Substitutions in a minibinder against HypA

HypA, a hydrogenase maturation factor from Pseudomonadota, presents a site made of exposed strand, helix and loop. A binder has to satisfy backbone hydrogen-bonding groups there while covering a surface that mixes nonpolar, polar and charged side chains. No binder described here has been made or assayed, and all structures and binding effects are computed predictions.

Target sequence: MHELSVCQSILSQVETIAQQHQATAVTLIQLKIGSLSGVETPLLINAWTIASADTIAAEARLEIEEMPITIYCPSCDRESSAKANRMVCSHCGEWRTQLVSGDEMLLQSIELDKPTERENV

Starting binder, 88 residues: GATEKMRVFLDIRVRRPKESVYDEETGEAYFKPTSPEEIVTVTITTDGGKEKEATITAPFADEDDEEEEEDFYEQITALLLELYALLQ

Every substitution is in the binder. Each mutant is built on the best design so far, called the reference, and compared with it.

1. The model suggests that E4R leaves affinity for the target about where it was. Position 4, in the binder's first strand, keeps its backbone hydrogen bonding and packing with target Lys114. Arginine puts a positive charge beside that lysine at no evident cost, perhaps because the backbone pairing matters more. The reference stays.

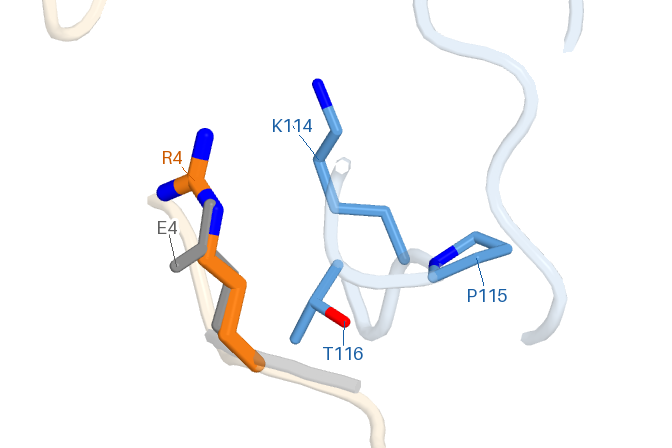
E4R near target Lys114, Pro115 and Thr116, with the old side chain gray, the new one orange and target residues blue. These views use one predicted model apiece and draw its polar contacts as dashes; only those that persist from model to model count as bonds in the text.

2. The L10S+I76V+Y84Q mutant's affinity is estimated to be lower than that of the reference. Binder Ser10 still pairs with the backbone of target Gln108 but gives up leucine's packing on Ile17 and Leu107. On the binder's helix, Gln84 reaches target Gln20 but loses Ile17 and His21, while position 76 only grazes Gln13 either way. Lost nonpolar cover is a plausible cause, and the mutant is dropped.

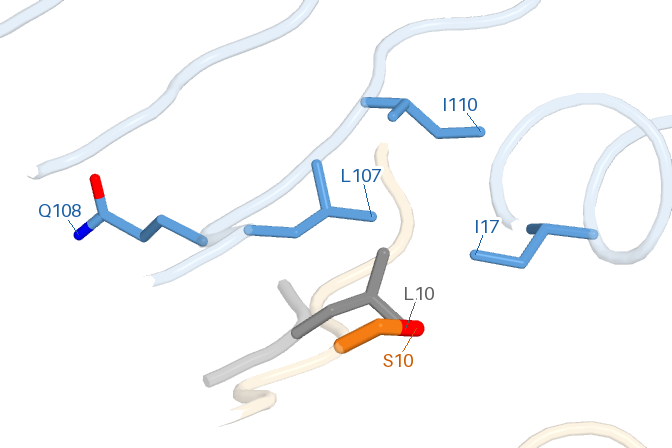
L10S with target Ile17, Leu107, Gln108 and Ile110.

3. Our calculations indicate that I12S is roughly neutral toward complex formation. Binder Ile12 hardly meets the target, and serine in its place forms backbone hydrogen bonding with target Leu107. A large hydrophobic side chain seems unnecessary at this point in the strand. The reference is unchanged.

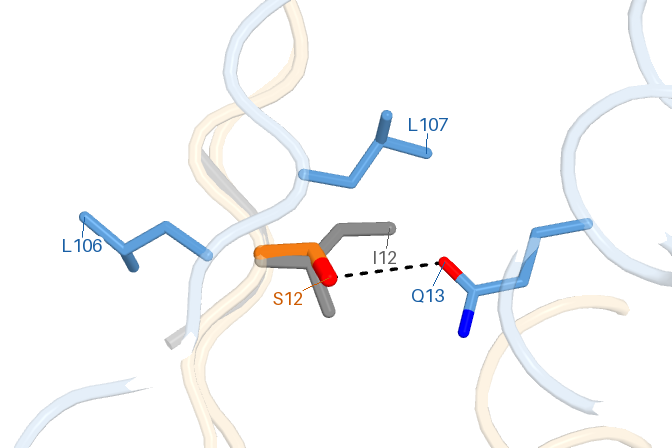
I12S with target Gln13, Leu106 and Leu107.

4. Should L10E+R15I+E28W be made, recognition of the target is predicted to deteriorate sharply. The model finds no reliable arrangement for the complex, so new contacts cannot be read. Previously, binder Leu10 lay against target Ile17 and Leu107, Glu28 rested on target Asn85, and Arg15 had no stable partner. A carboxylate in leucine's nonpolar setting would be costly, though it is not tested alone. Nothing is kept.

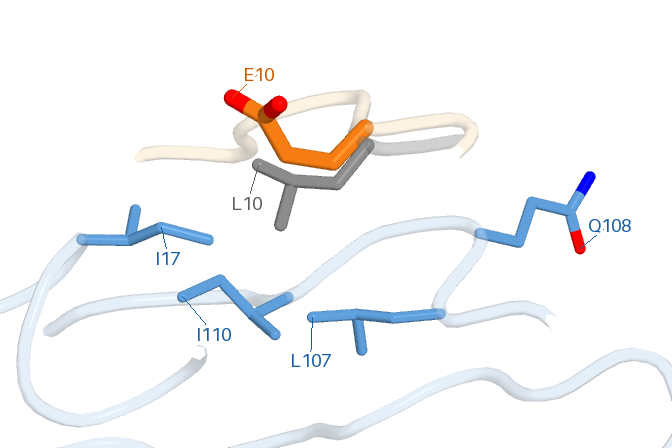
L10E with target Ile17, Leu107, Gln108 and Ile110.

5. The model suggests that R13K+E28R+L81V leaves affinity essentially unaltered. Binder Lys13 packs on target Leu106, which arginine only brushed, while Arg28 and Val81 largely withdraw from target Asn85 and Thr16, respectively. These changes may cancel, or each may matter little. The reference stands.

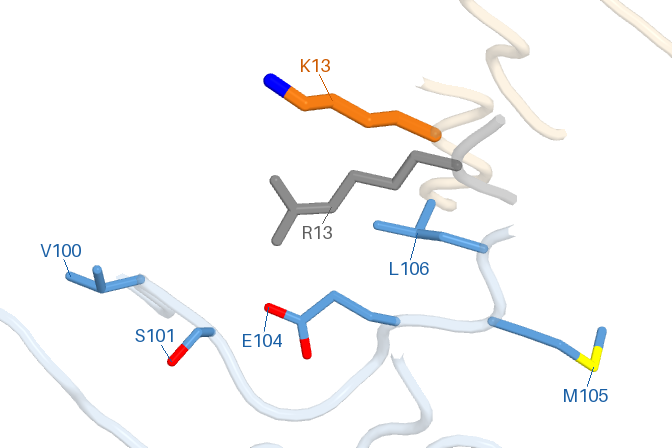
R13K with target Val100, Glu104, Met105 and Leu106.

6. For G1Y+V8M+I12Y, estimated affinity falls below that of the reference. Binder Met8 keeps valine's contact with target Ile17 and its backbone pairing with Ile110, and adds packing on His21, Ile110 and Leu112. Binder Tyr12 settles on target Leu107, and Tyr1 finds no steady partner. The added contacts do not explain the loss, and the mutant is set aside.

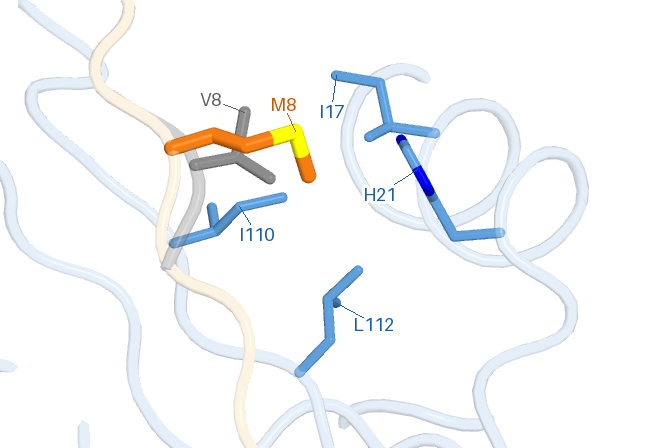
V8M with target Ile17, His21, Ile110 and Leu112.

7. Our calculations indicate that V8I+S20P+F31Y favors complex formation. Binder Tyr31 preserves phenylalanine's packing on target Ile71, Met87, Thr97, Gln98 and Leu99, and adds hydrogen bonds to Thr97 and the backbone of Gln98 and Leu99. A ring with a hydroxyl seems well suited to this nonpolar pocket with polar edges. Binder Pro20 extends serine's contact with target Trp95 to Arg96, and Ile8 shifts its packing from target Ile17 to His21. Credit cannot be divided, and all three enter the new reference.

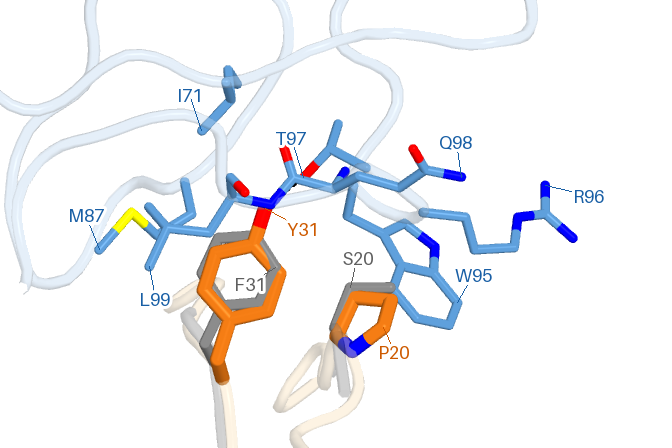
F31Y and S20P with target Ile71, Met87, Trp95, Arg96, Thr97, Gln98 and Leu99.

8. With R7K+A29H+Y84W, recognition of the target is expected to weaken. Binder Lys7 keeps the hydrogen bond to target Gln30 but loses that to Ser109. In the binder's third strand, His29 gains packing on target Arg86, Val88 and Trp95 but forfeits backbone pairing with Asn85 and Arg86, possibly because its bulk holds the chains apart. Binder Trp84 loses target Ile17. The reference is retained.

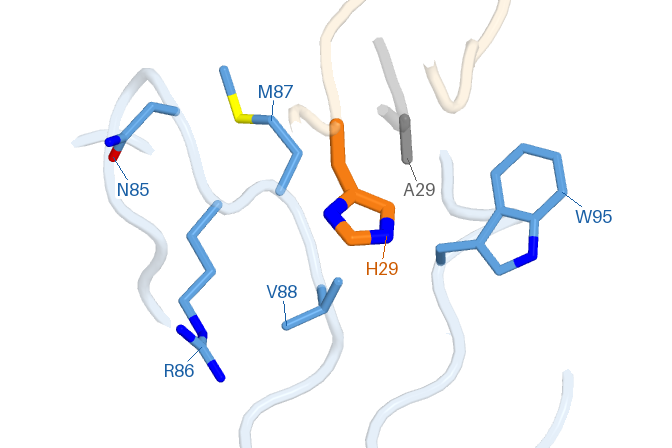
A29H with target Asn85, Arg86, Met87, Val88 and Trp95.

9. The model suggests that Y22F has little effect on affinity. Either ring, in the binder's second strand, packs on target Trp95, so the hydroxyl appears dispensable here. The reference keeps tyrosine.

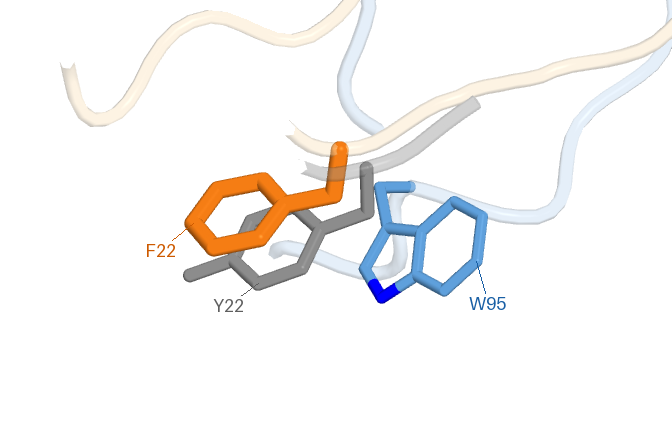
Y22F beside target Trp95.

10. The M6F+Y30K+Y84L mutant's affinity is estimated to be far below that of the reference. No dependable model of the complex emerges. In the reference, binder Met6 and Tyr84 both lie against target His21, while Tyr30 is peripheral. Exchanging a flexible chain for a ring, and a ring for a shorter branched chain, may spoil the fit around that histidine, but this remains conjecture. The mutant is discarded.

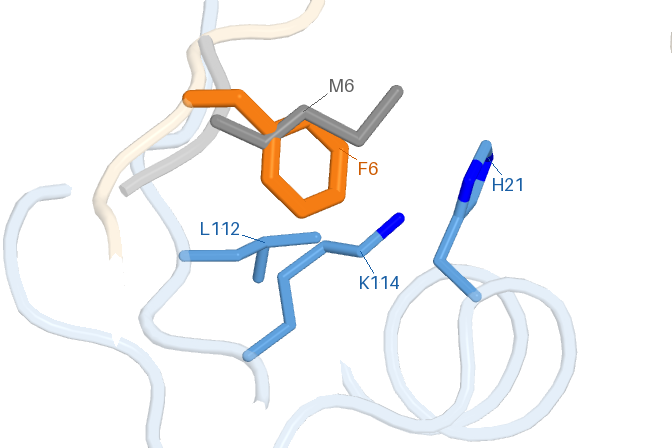
M6F with target His21, Leu112 and Lys114.

11. Our calculations indicate that E37D makes no clear difference to complex formation. Neither acid, in the binder's fourth strand, has a lasting contact with the target. The reference carries on.

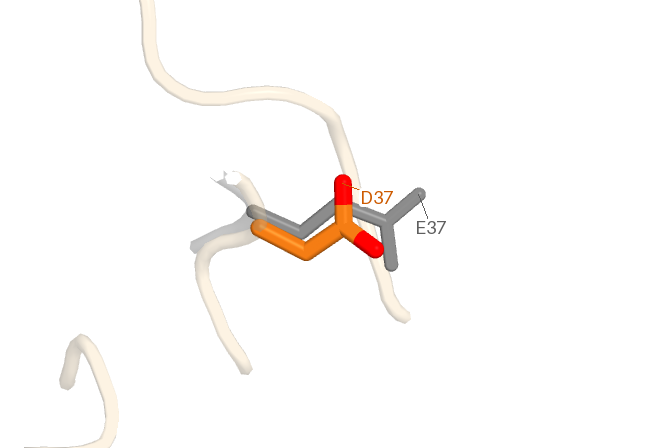
E37D, with no target residue close enough to be drawn.

12. Should L10Q+V21I+E63Q be made, predicted recognition declines. Binder Gln10 gains a hydrogen bond to target Gln13 and stays on Leu107, but leaves Ile17. Binder position 21 still skims target Trp95, and position 63 still packs on target His2. As with serine and glutamate, a polar residue at position 10 accompanies a loss, suggesting that a hydrogen bond is a poor trade for leucine's packing. None is adopted.

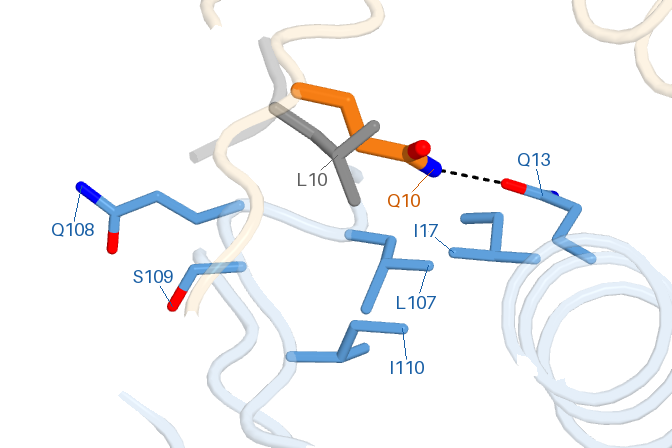
L10Q with target Gln13, Ile17, Leu107 and Gln108.

13. The model suggests that E4R+I12T+V14I raises affinity. Binder Arg4 retains backbone pairing with target Lys114 but loses the packing and salt bridge that glutamate has in this reference. Binder Thr12 trades side-chain packing on target Leu107 for backbone hydrogen bonding, the bonding also seen with serine, and Ile14 stays marginal. Threonine and isoleucine both suit strands, so better pairing is conceivable, but the contacts give no clear explanation and E4R alone was neutral earlier. This mutant becomes the reference.

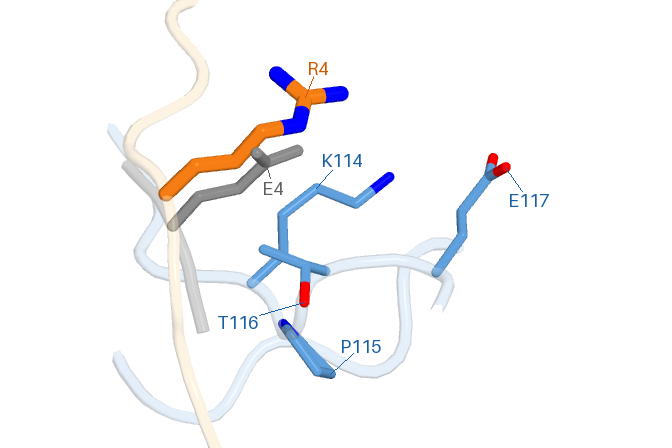
E4R with target Lys114, Pro115, Thr116 and Glu117.

14. The estimated affinity of M6E+Y22F+E53S is lower than the reference's. Binder Glu6 forms a salt bridge with target Lys114 but abandons methionine's packing on His21. Binder Phe22 still meets target Trp95, and position 53 is off the interface. Since Y22F alone was neutral earlier, M6E is the likeliest cause, with the ion pair apparently failing to repay the lost packing. The reference holds.

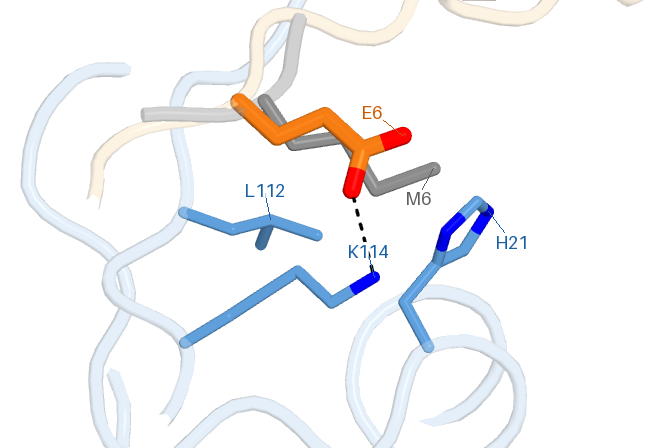
M6E with target His21, Leu112 and Lys114.

15. Our calculations indicate that R4N+K5R+P20N disfavors complex formation. Binder Asn4 keeps its backbone pairing, Arg5 adds a salt bridge with target Glu111 to that with Asp113, and Asn20 adds hydrogen bonds to the backbone of target Trp95 and Thr97. Elsewhere, binder Thr3, Leu10 and Ala29 each lose some packing. The local gains leave the result unexplained, although proline's rigidity may be missed. The substitutions are dropped.

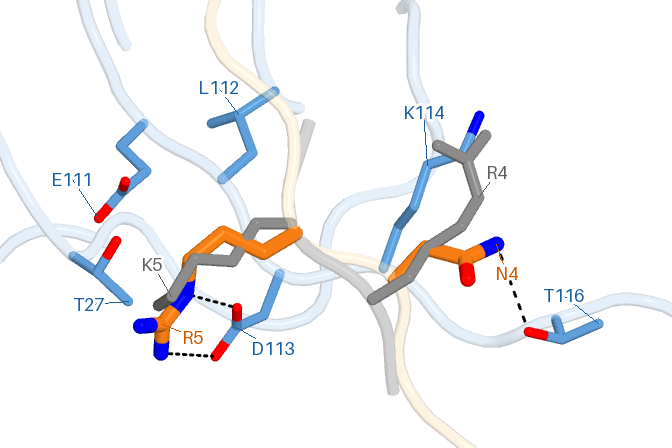
K5R and R4N with target Glu111, Leu112, Asp113 and Lys114.

16. If D11S+K18E+G27L is introduced, recognition is expected to suffer. Binder Lys18 packs on target Leu99 and forms a salt bridge with Asp103, and glutamate does neither. Binder Ser11 and Leu27 make only glancing contacts, so reversing the charge opposite an aspartate is the most plausible cause. The reference remains.

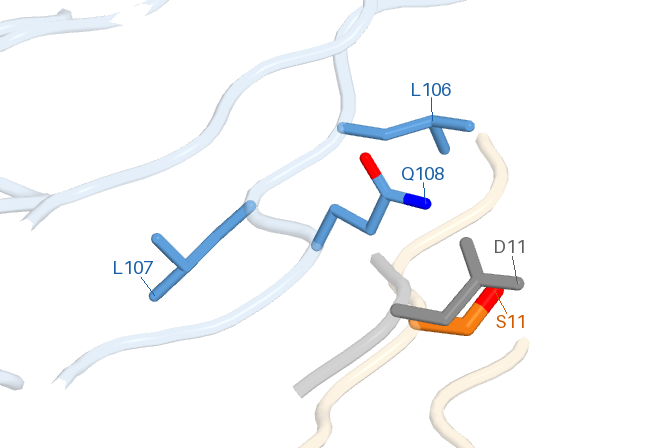
D11S with target Leu106, Leu107 and Gln108.

17. The model suggests that L80V increases affinity. Both side chains pack from the binder's helix onto target Gln13. Nearby, binder Tyr73 gains target His2 and loses Met105, and Thr77 loses its hydrogen bond to Gln13. The smaller residue may let the helix seat differently, though the contacts do not show why that helps. This lone substitution is carried into the reference.

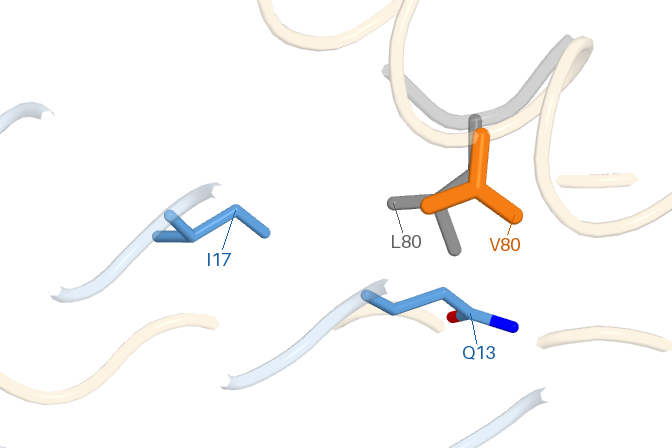
L80V with target Gln13 and Ile17.

18. The L10P+A29I+E66P mutant's affinity is estimated to fall short of the reference's. Proline lacks an amide hydrogen, and binder Pro10 loses backbone pairing with target Gln108, along with packing on Ile17 and Ile110. Binder Ile29 gains target Val88 and Trp95 but loses backbone pairing with Asn85 and Met87. Position 66 is peripheral throughout. Disrupted pairing in both places probably accounts for the decline, and the mutant is not kept.

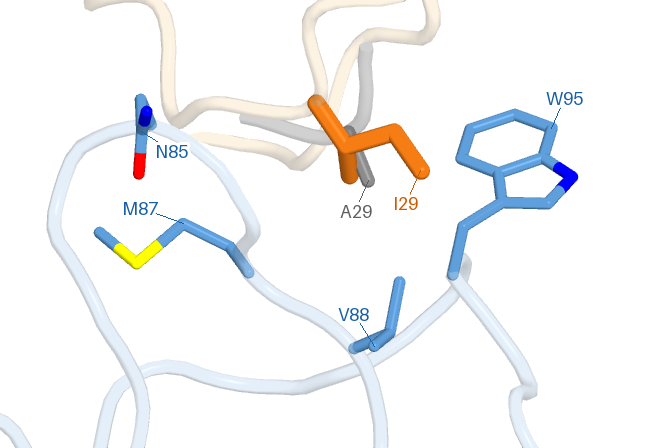
A29I with target Asn85, Met87, Val88 and Trp95.

The best design is mutant 17, which carries E4R+V8I+I12T+V14I+S20P+F31Y+L80V. Its modelled interface is confident, and it is predicted to bind far better than the starting binder.

Final sequence: GATRKMRIFLDTRIRRPKEPVYDEETGEAYYKPTSPEEIVTVTITTDGGKEKEATITAPFADEDDEEEEEDFYEQITALVLELYALLQ

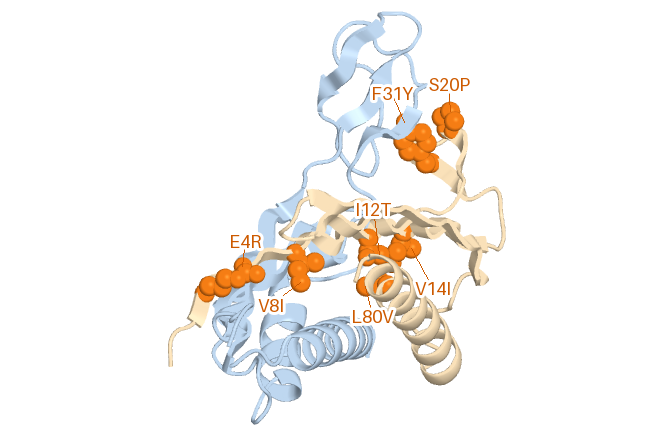
The final complex, with the target pale blue, the binder pale orange and side chains that differ from the start as orange spheres.

The predictions favor a binder whose first strand pairs with the target backbone from Leu106 to Thr116. Along it, they favor methionine at binder position 6 against target His21, a branched nonpolar residue at 8, and leucine at 10 against target Ile17, Leu107 and Ile110. Small polar residues suffice at 12.

At the target's loop region, they favor proline at binder position 20 and an aromatic ring at 22 against Trp95, alanine at 29 for close backbone pairing, and tyrosine at 31 to reach Thr97 through Leu99. Lysine at binder position 18 complements target Asp103. On the binder's helix, valine at 80 suits target Gln13, and tyrosine at 84 covers Ile17 and His21.

The predictions argue against polar residues or proline at binder position 10, acids at 6 or 18, bulk at 29 and replacement of Tyr84. Apart from Val80, these preferences rest largely on combined substitutions and remain inferences. Extra contacts are not enough for a predicted gain, especially when they cost backbone pairing or nonpolar packing.